# Substitutions in a minibinder against bacterioferritin

The target was bacterioferritin: MDEKLKALIEGLNRDLNAEINTIIRYIRHASVMKGLAGHEVRELLQQEITDEVKHATYIADKIVALGGTPKVQPEAPSEVFDWREVLQDSLKFELEAIAGYRERARQAEAVGDIGLRATLEMFAEDETRHKEEIERLLGGPPL

The starting minibinder was: MFDWAELVSAISKGDPELEEAFREFFELARRYAGVGDPNSPEAKEYRRQQAEFLRRIFEIMERES

Structure prediction before any mutation:
Amino acid sequence: MDEKLKALIEGLNRDLNAEINTIIRYIRHASVMKGLAGHEVRELLQQEITDEVKHATYIADKIVALGGTPKVQPEAPSEVFDWREVLQDSLKFELEAIAGYRERARQAEAVGDIGLRATLEMFAEDETRHKEEIERLLGGPPL
Amino acid sequence: MFDWAELVSAISKGDPELEEAFREFFELARRYAGVGDPNSPEAKEYRRQQAEFLRRIFEIMERES
């Protein structure tokens, strides 16, 4: 297997597991949100889950199409119950996702897969929108 | 094609009601994977059904917490 292609598949597997862990974390955190502010956070997480599931599904199928094997390694989400801490935790992972998709798009172009690059750039845009929505609820970028 | 069954089993922790709810949630996502236009009737129907399955999952988890 080409070294660049192998590195791309390994990176996509990291992205896949980050998406899976985000889906699990969002469901867990949304299920424990209470009160007026918690309601707003739950609504946001429910909206964002749609994108994360689409990302995970696309990435898993793409790994197979490239001759790789999707690896599913779910992790227990953080034990946070305060709505502000849930958003701060989520913001951290959104920033990591943006950085990951930026690097993955570069790798996709390097192997000549322009369709994958374009899709990964759209995923980065989705995560940027998520980041900005979280920041709005927190009253601006974290300190 | 990627099979969600492994993930569903891992996160349902032996609860058959939760397992069914997660299975349906992820199968719905697979069914609508090709829908790109967020304003299409298909995308609106997906979001409606997804919200229903998520509500069911939240109810099960709240009883267990």

All complexes described here were modelled, and all binding outcomes were predicted from those models rather than measured.

## W4F/L54D

In the starting binder, W4 in helix 1 rested on target I20, A56 and T57, and L54 in helix 3 on target I27, Q46 and I49. Replacing both weakened the modelled interaction. The variant could not be placed reliably, but putting aspartate beside two isoleucines was a plausible cost.

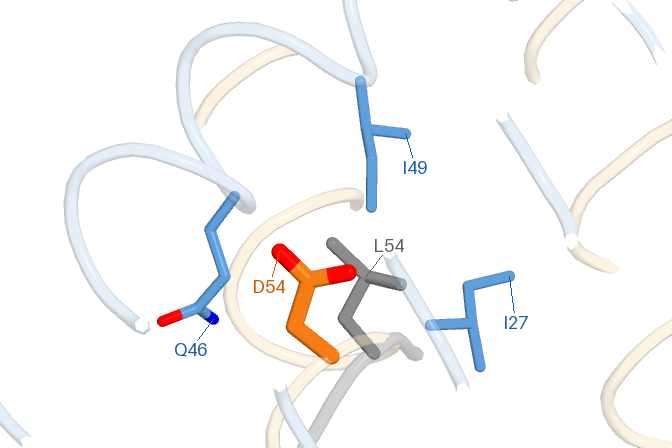
L54D overlaid on the earlier pose near target I27, Q46 and I49, with the old side chain gray, the new one orange and target residues blue. Only one of the repeated predictions is pictured each time, with dashes for its possible hydrogen bonds; the text goes by what most predictions agree on, which may be fewer bonds.

## E6Y/F58T

Binder E6 only grazed target V72, whereas F58 in helix 3 covered target I27, A30, S31, R42 and Q46. These substitutions were predicted to be damaging and left the binding geometry uncertain. Threonine was probably too small to replace the ring, although Y6 may have contributed.

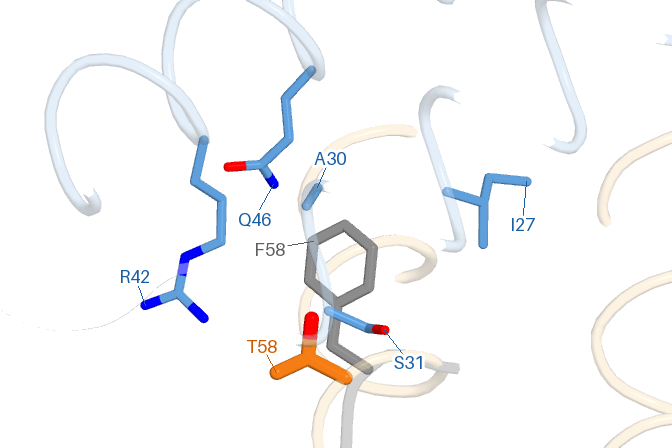
F58T superimposed on the earlier pose, with target I27, A30, S31, R42 and Q46.

## A10L/E62Q

Both binder positions were peripheral, with A10 just reaching target P74 and E62 just reaching target S31. The modelled interaction became weaker. No dependable arrangement emerged, and such faint original contacts did not explain the loss.

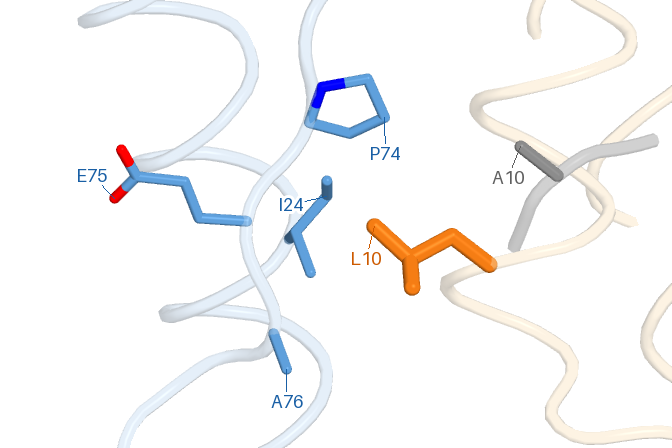
A10L beside target I24, P74, E75 and A76.

## E6R

This substitution reversed the charge of binder E6, at the edge of target V72. It was predicted to be damaging, and the binder's placement became doubtful. The contacts offered no clear reason, though glutamate near the start of a helix often stabilizes it.

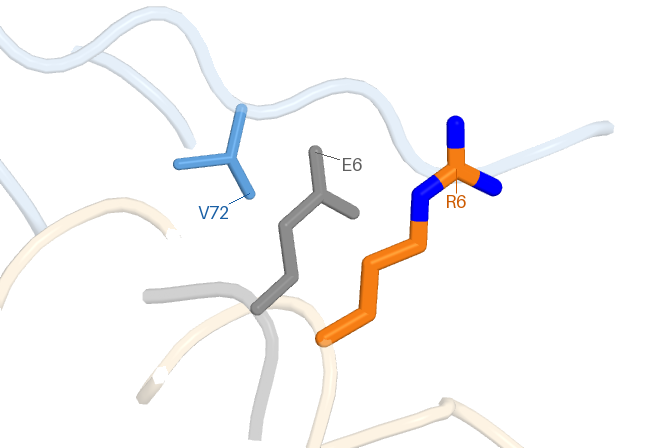
E6R beside target V72.

## L7K/F58S

Binder L7 lay against target I20, V72 and P74, and F58 against the patch around target I27. With lysine and serine in their places, the modelled interaction weakened and gave no trustworthy geometry. Either change could have sacrificed nonpolar packing.

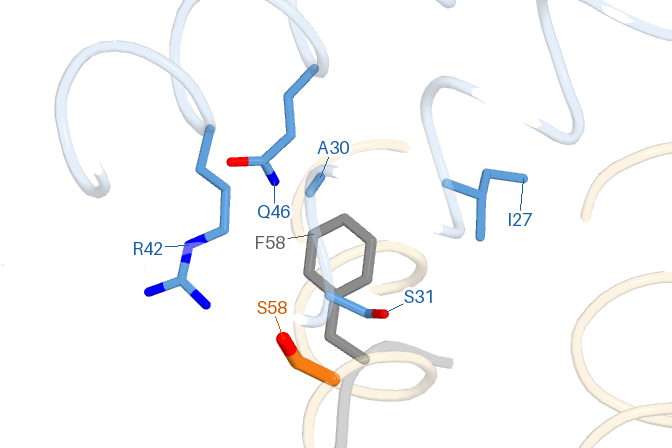
F58S overlaid on the earlier pose, with target I27, A30, S31, R42 and Q46.

## Q50R/I57M

In binder helix 3, Q50 hydrogen-bonded to target T50 and I57 brushed target I27. The prediction for this pair was damaging, so the starting design remained the running best. Without a reliable complex, the loss could not be traced to either substitution.

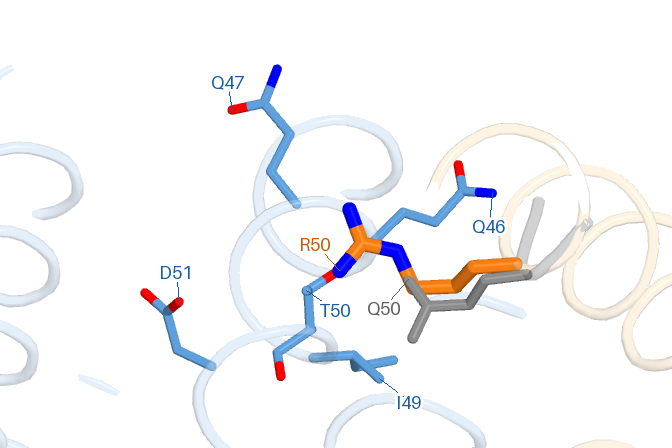
Q50R superimposed on the earlier pose, with target Q46, Q47, I49, T50 and D51.

## P38S/A51I

Neither P38, in a binder loop, nor A51, in helix 3, had a persistent contact with the target. The modelled interaction grew stronger, and this variant became the running best. S38 remained outside the interface, while I51 lightly met target Q46 and Q47. Binder R47 settled against target T50 as binder Q50 lost its hydrogen bond there, suggesting a small adjustment along helix 3.

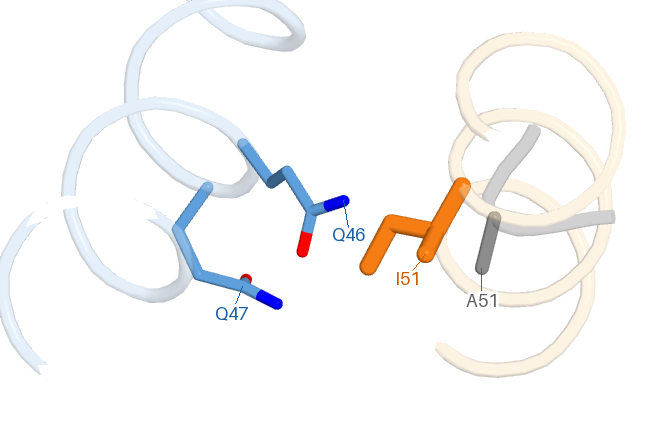
A51I beside target Q46 and Q47.

## F2M/L7F

Binder F2 contacted target A60 and P70, with a backbone hydrogen bond to D61, while binder L7 lay on target I20, V72 and P74. The variant was predicted to be severely damaging. Its placement was unresolved; crowding at position 7, loss of the ring at position 2, or both may have been responsible.

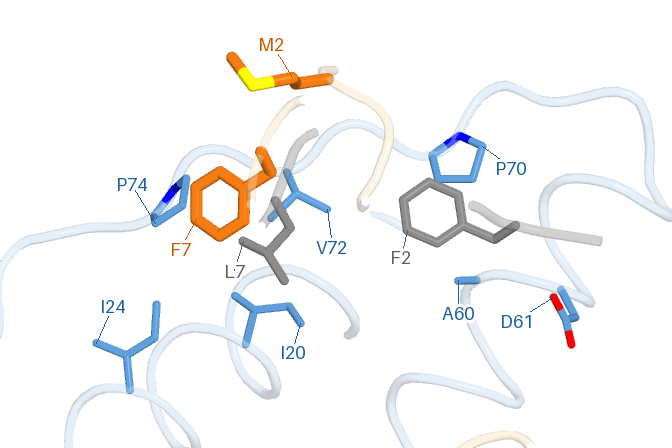
L7F and F2M overlaid on the earlier pose, with target I20, I24, A60, D61, P70, V72 and P74.

## A10F/R55D

Binder A10 now made no lasting contact, and R55 formed a salt bridge with target E43. Together these substitutions strengthened the modelled interaction, and both were kept. F10 spread across target I24, P74, E75 and A76, while D55 paired with target R42 and hydrogen-bonded to Q46. These gains apparently outweighed losses elsewhere, including the backbone bond from binder F2 to target D61.

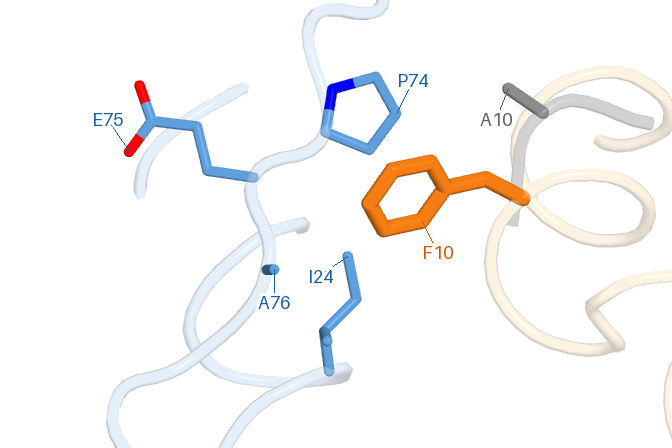
A10F with target I24, P74, E75 and A76.

## L7V

In the running best, binder L7 sat against target I20 and I24. Shortening it to valine was predicted to be advantageous, and the change was carried forward. V7 kept both contacts, and binder W4 and F26 gained packing against target I23. The smaller residue may have let these rings settle closer.

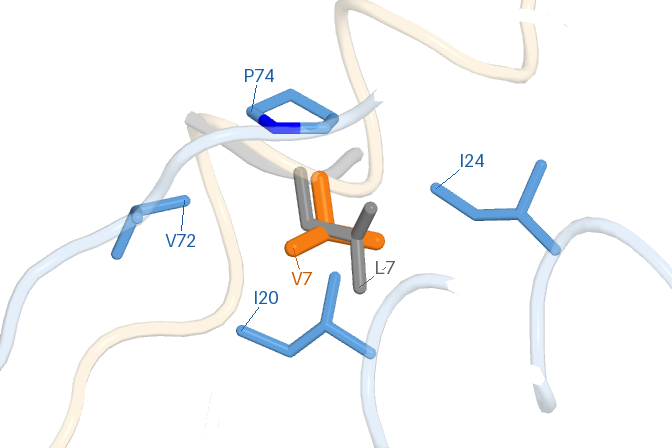
L7V with target I20, I24, V72 and P74.

## A33N/D55R

Binder A33 in helix 2 touched target K54 and T57, and D55 engaged target R42 and Q46. The modelled interaction was essentially unchanged, so the running best stood. N33 retained only the T57 contact, and R55 recovered its salt bridge to target E43. Position 55 seemed able to find a partner with either charge.

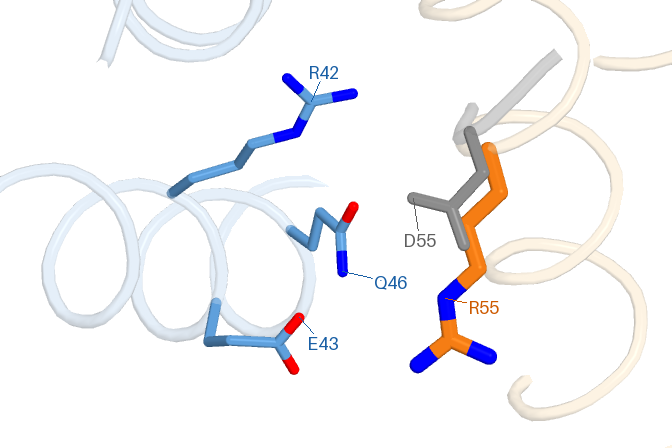
D55R with target R42, E43 and Q46.

## W4T/Q50S

Binder W4 lay across target I23, V53 and A56, while Q50 leaned on target T50. The modelled interaction became much weaker. S50 still reached target T50, but T4 had no consistent contact, making the loss of tryptophan's broad nonpolar surface the likelier cause, though it was not tested alone.

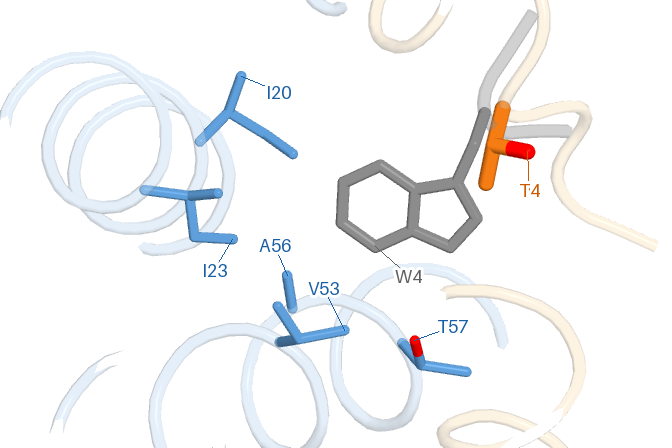
W4T with target I20, I23, V53, A56 and T57.

## Y32F

Y32 in binder helix 2 rested against target K54. Removing its hydroxyl was predicted to be tolerated, with no gain, and the change was not adopted. F32 made no stable contact, binder W4 lost target V53, and binder F2 gained target P70. These small shifts may have offset one another.

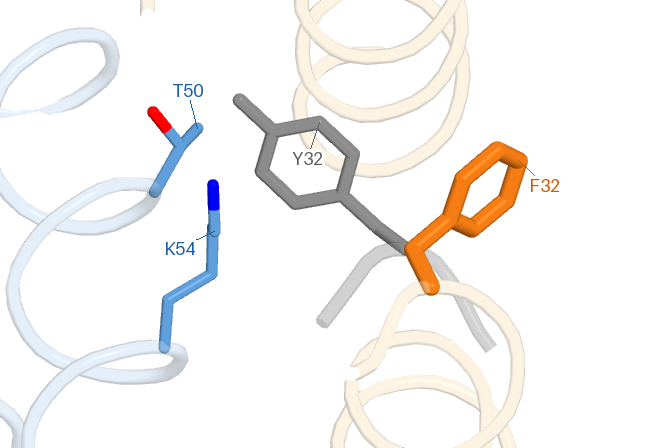
Y32F beside target T50 and K54.

## F10A/A33R

Binder F10 covered target I24 and the P74 to A76 loop, and A33 touched target K54 and T57. This variant weakened the modelled interaction. A10 reached only target P74, while R33 contacted target T57 and formed a salt bridge with D61. The new ion pair apparently could not compensate for the missing ring.

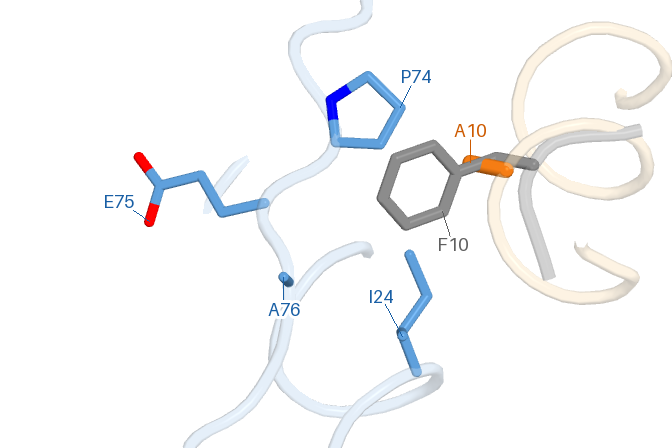
F10A with target I24, P74, E75 and A76.

## A29G/Y32F

Along binder helix 2, A29 contacted target V53 and Y32 contacted target K54. The combination was predicted to be advantageous and became the running best. G29 only skimmed V53, and F32 now lay against K54. Since Y32F alone had been neutral, the gain required glycine, perhaps because removing a methyl group let the nearby ring seat better.

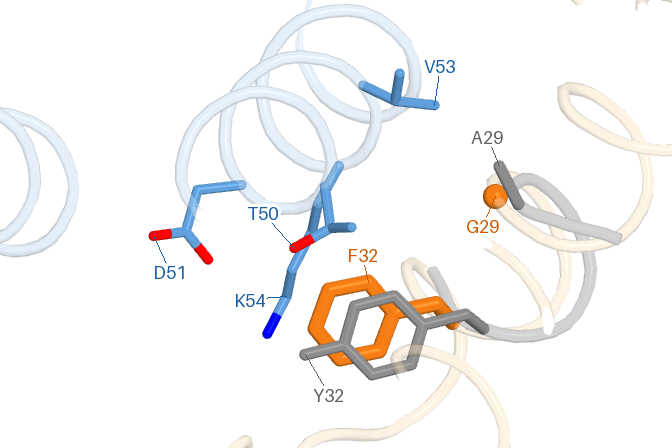
Y32F and A29G with target T50, D51, V53 and K54.

## Q50M

Binder Q50 was resting against target T50. Methionine made the modelled interaction stronger and was retained. It reached target V53 as well as T50, and its flexible, nonpolar chain probably suited their methyl groups better than an amide did.

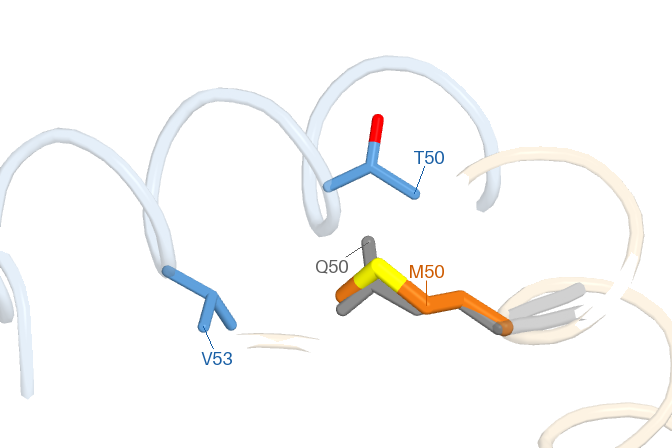
Q50M beside target T50 and V53.

## S12A/Y46L

Neither S12 in binder helix 1 nor Y46 in helix 3 consistently touched the target. Their replacement was predicted to be tolerated but brought no advantage, leaving the running best in place. The new residues also stayed clear of the target, which probably explained the indifference.

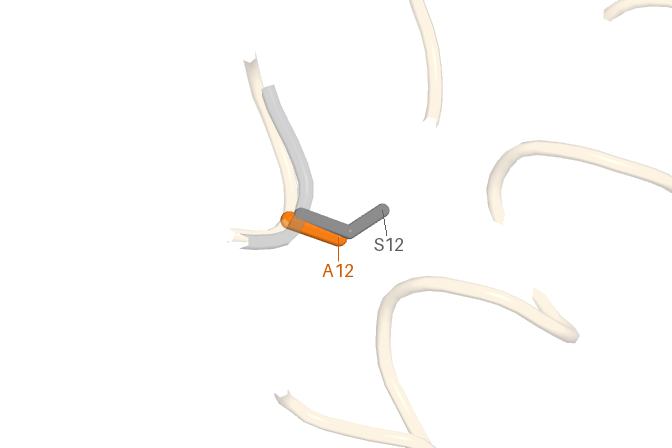
S12A, with no target residue near enough to be drawn.

## M50S/D55N

Binder M50 spanned target T50 and V53, and D55 made a salt bridge to target R42 and a hydrogen bond to Q46. A weaker modelled interaction followed. S50 scarcely reached T50, and N55 kept the hydrogen bond but lost the salt bridge. Binder F32 and A33 also lost their packing on target K54. New hydrogen bonds from binder V35 and Y46 apparently did not repay these combined losses.

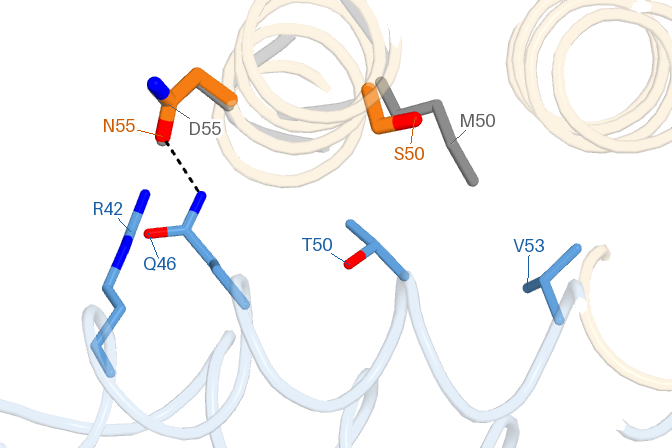
D55N and M50S with target R42, Q46, T50 and V53.

## M61L

Near the end of binder helix 3, M61 made glancing contact with target I27 and S31. Leucine left the modelled interaction about as strong as before and was not kept. L61 settled against S31 while binder V7 lost target I24, possibly an even trade.

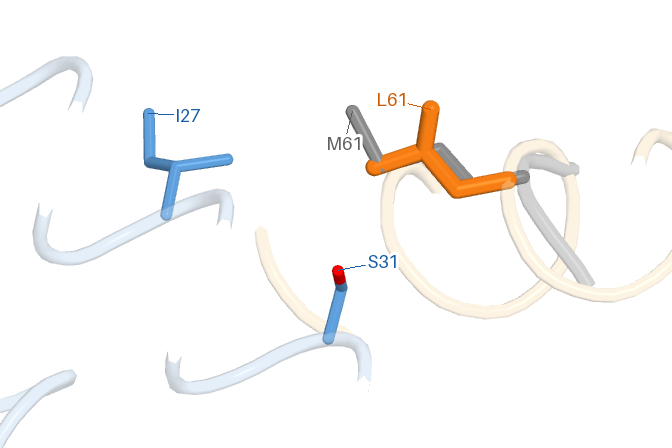
M61L beside target I27 and S31.

## The resulting design and the target's preferences

The best design combined L7V/A10F/A29G/Y32F/P38S/Q50M/A51I/R55D, and its modelled interaction was far stronger than that of the starting binder.

Its sequence was: MFDWAEVVSFISKGDPELEEAFREFFELGRRFAGVGDSNSPEAKEYRRQMIEFLDRIFEIMERES

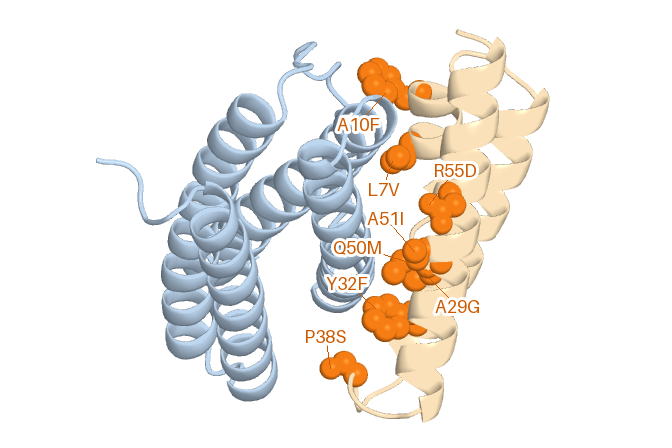
The whole final complex, with the target pale blue, the binder pale orange and side chains that differ from the start as orange spheres.

The predictions favored broad nonpolar coverage of the target's helices. In the final, confidently modelled interface, binder W4 lay on target I23 and A56, F10 joined target I24 to the P74 loop, and F2 met target A60 and V72. Binder F22, L54 and F58 surrounded target I27, while binder F25, F26 and M50 gathered around target V53. Among these large side chains, the models preferred a compact valine at binder position 7 and glycine at 29 alongside F32.

Charged residues appeared best suited to the interface's edge, where binder R47 paired with target D51 and binder D55 with target R42, although arginine at 55 could use target E43 instead. The predictions disfavored arginine at binder position 6, and variants that shrank the aromatic residues at 4, 10 or 58 or put aspartate at 54, serine at 50, or lysine or phenylalanine at 7. Except for position 6, these warnings came from paired substitutions, so the cost of each remained an inference.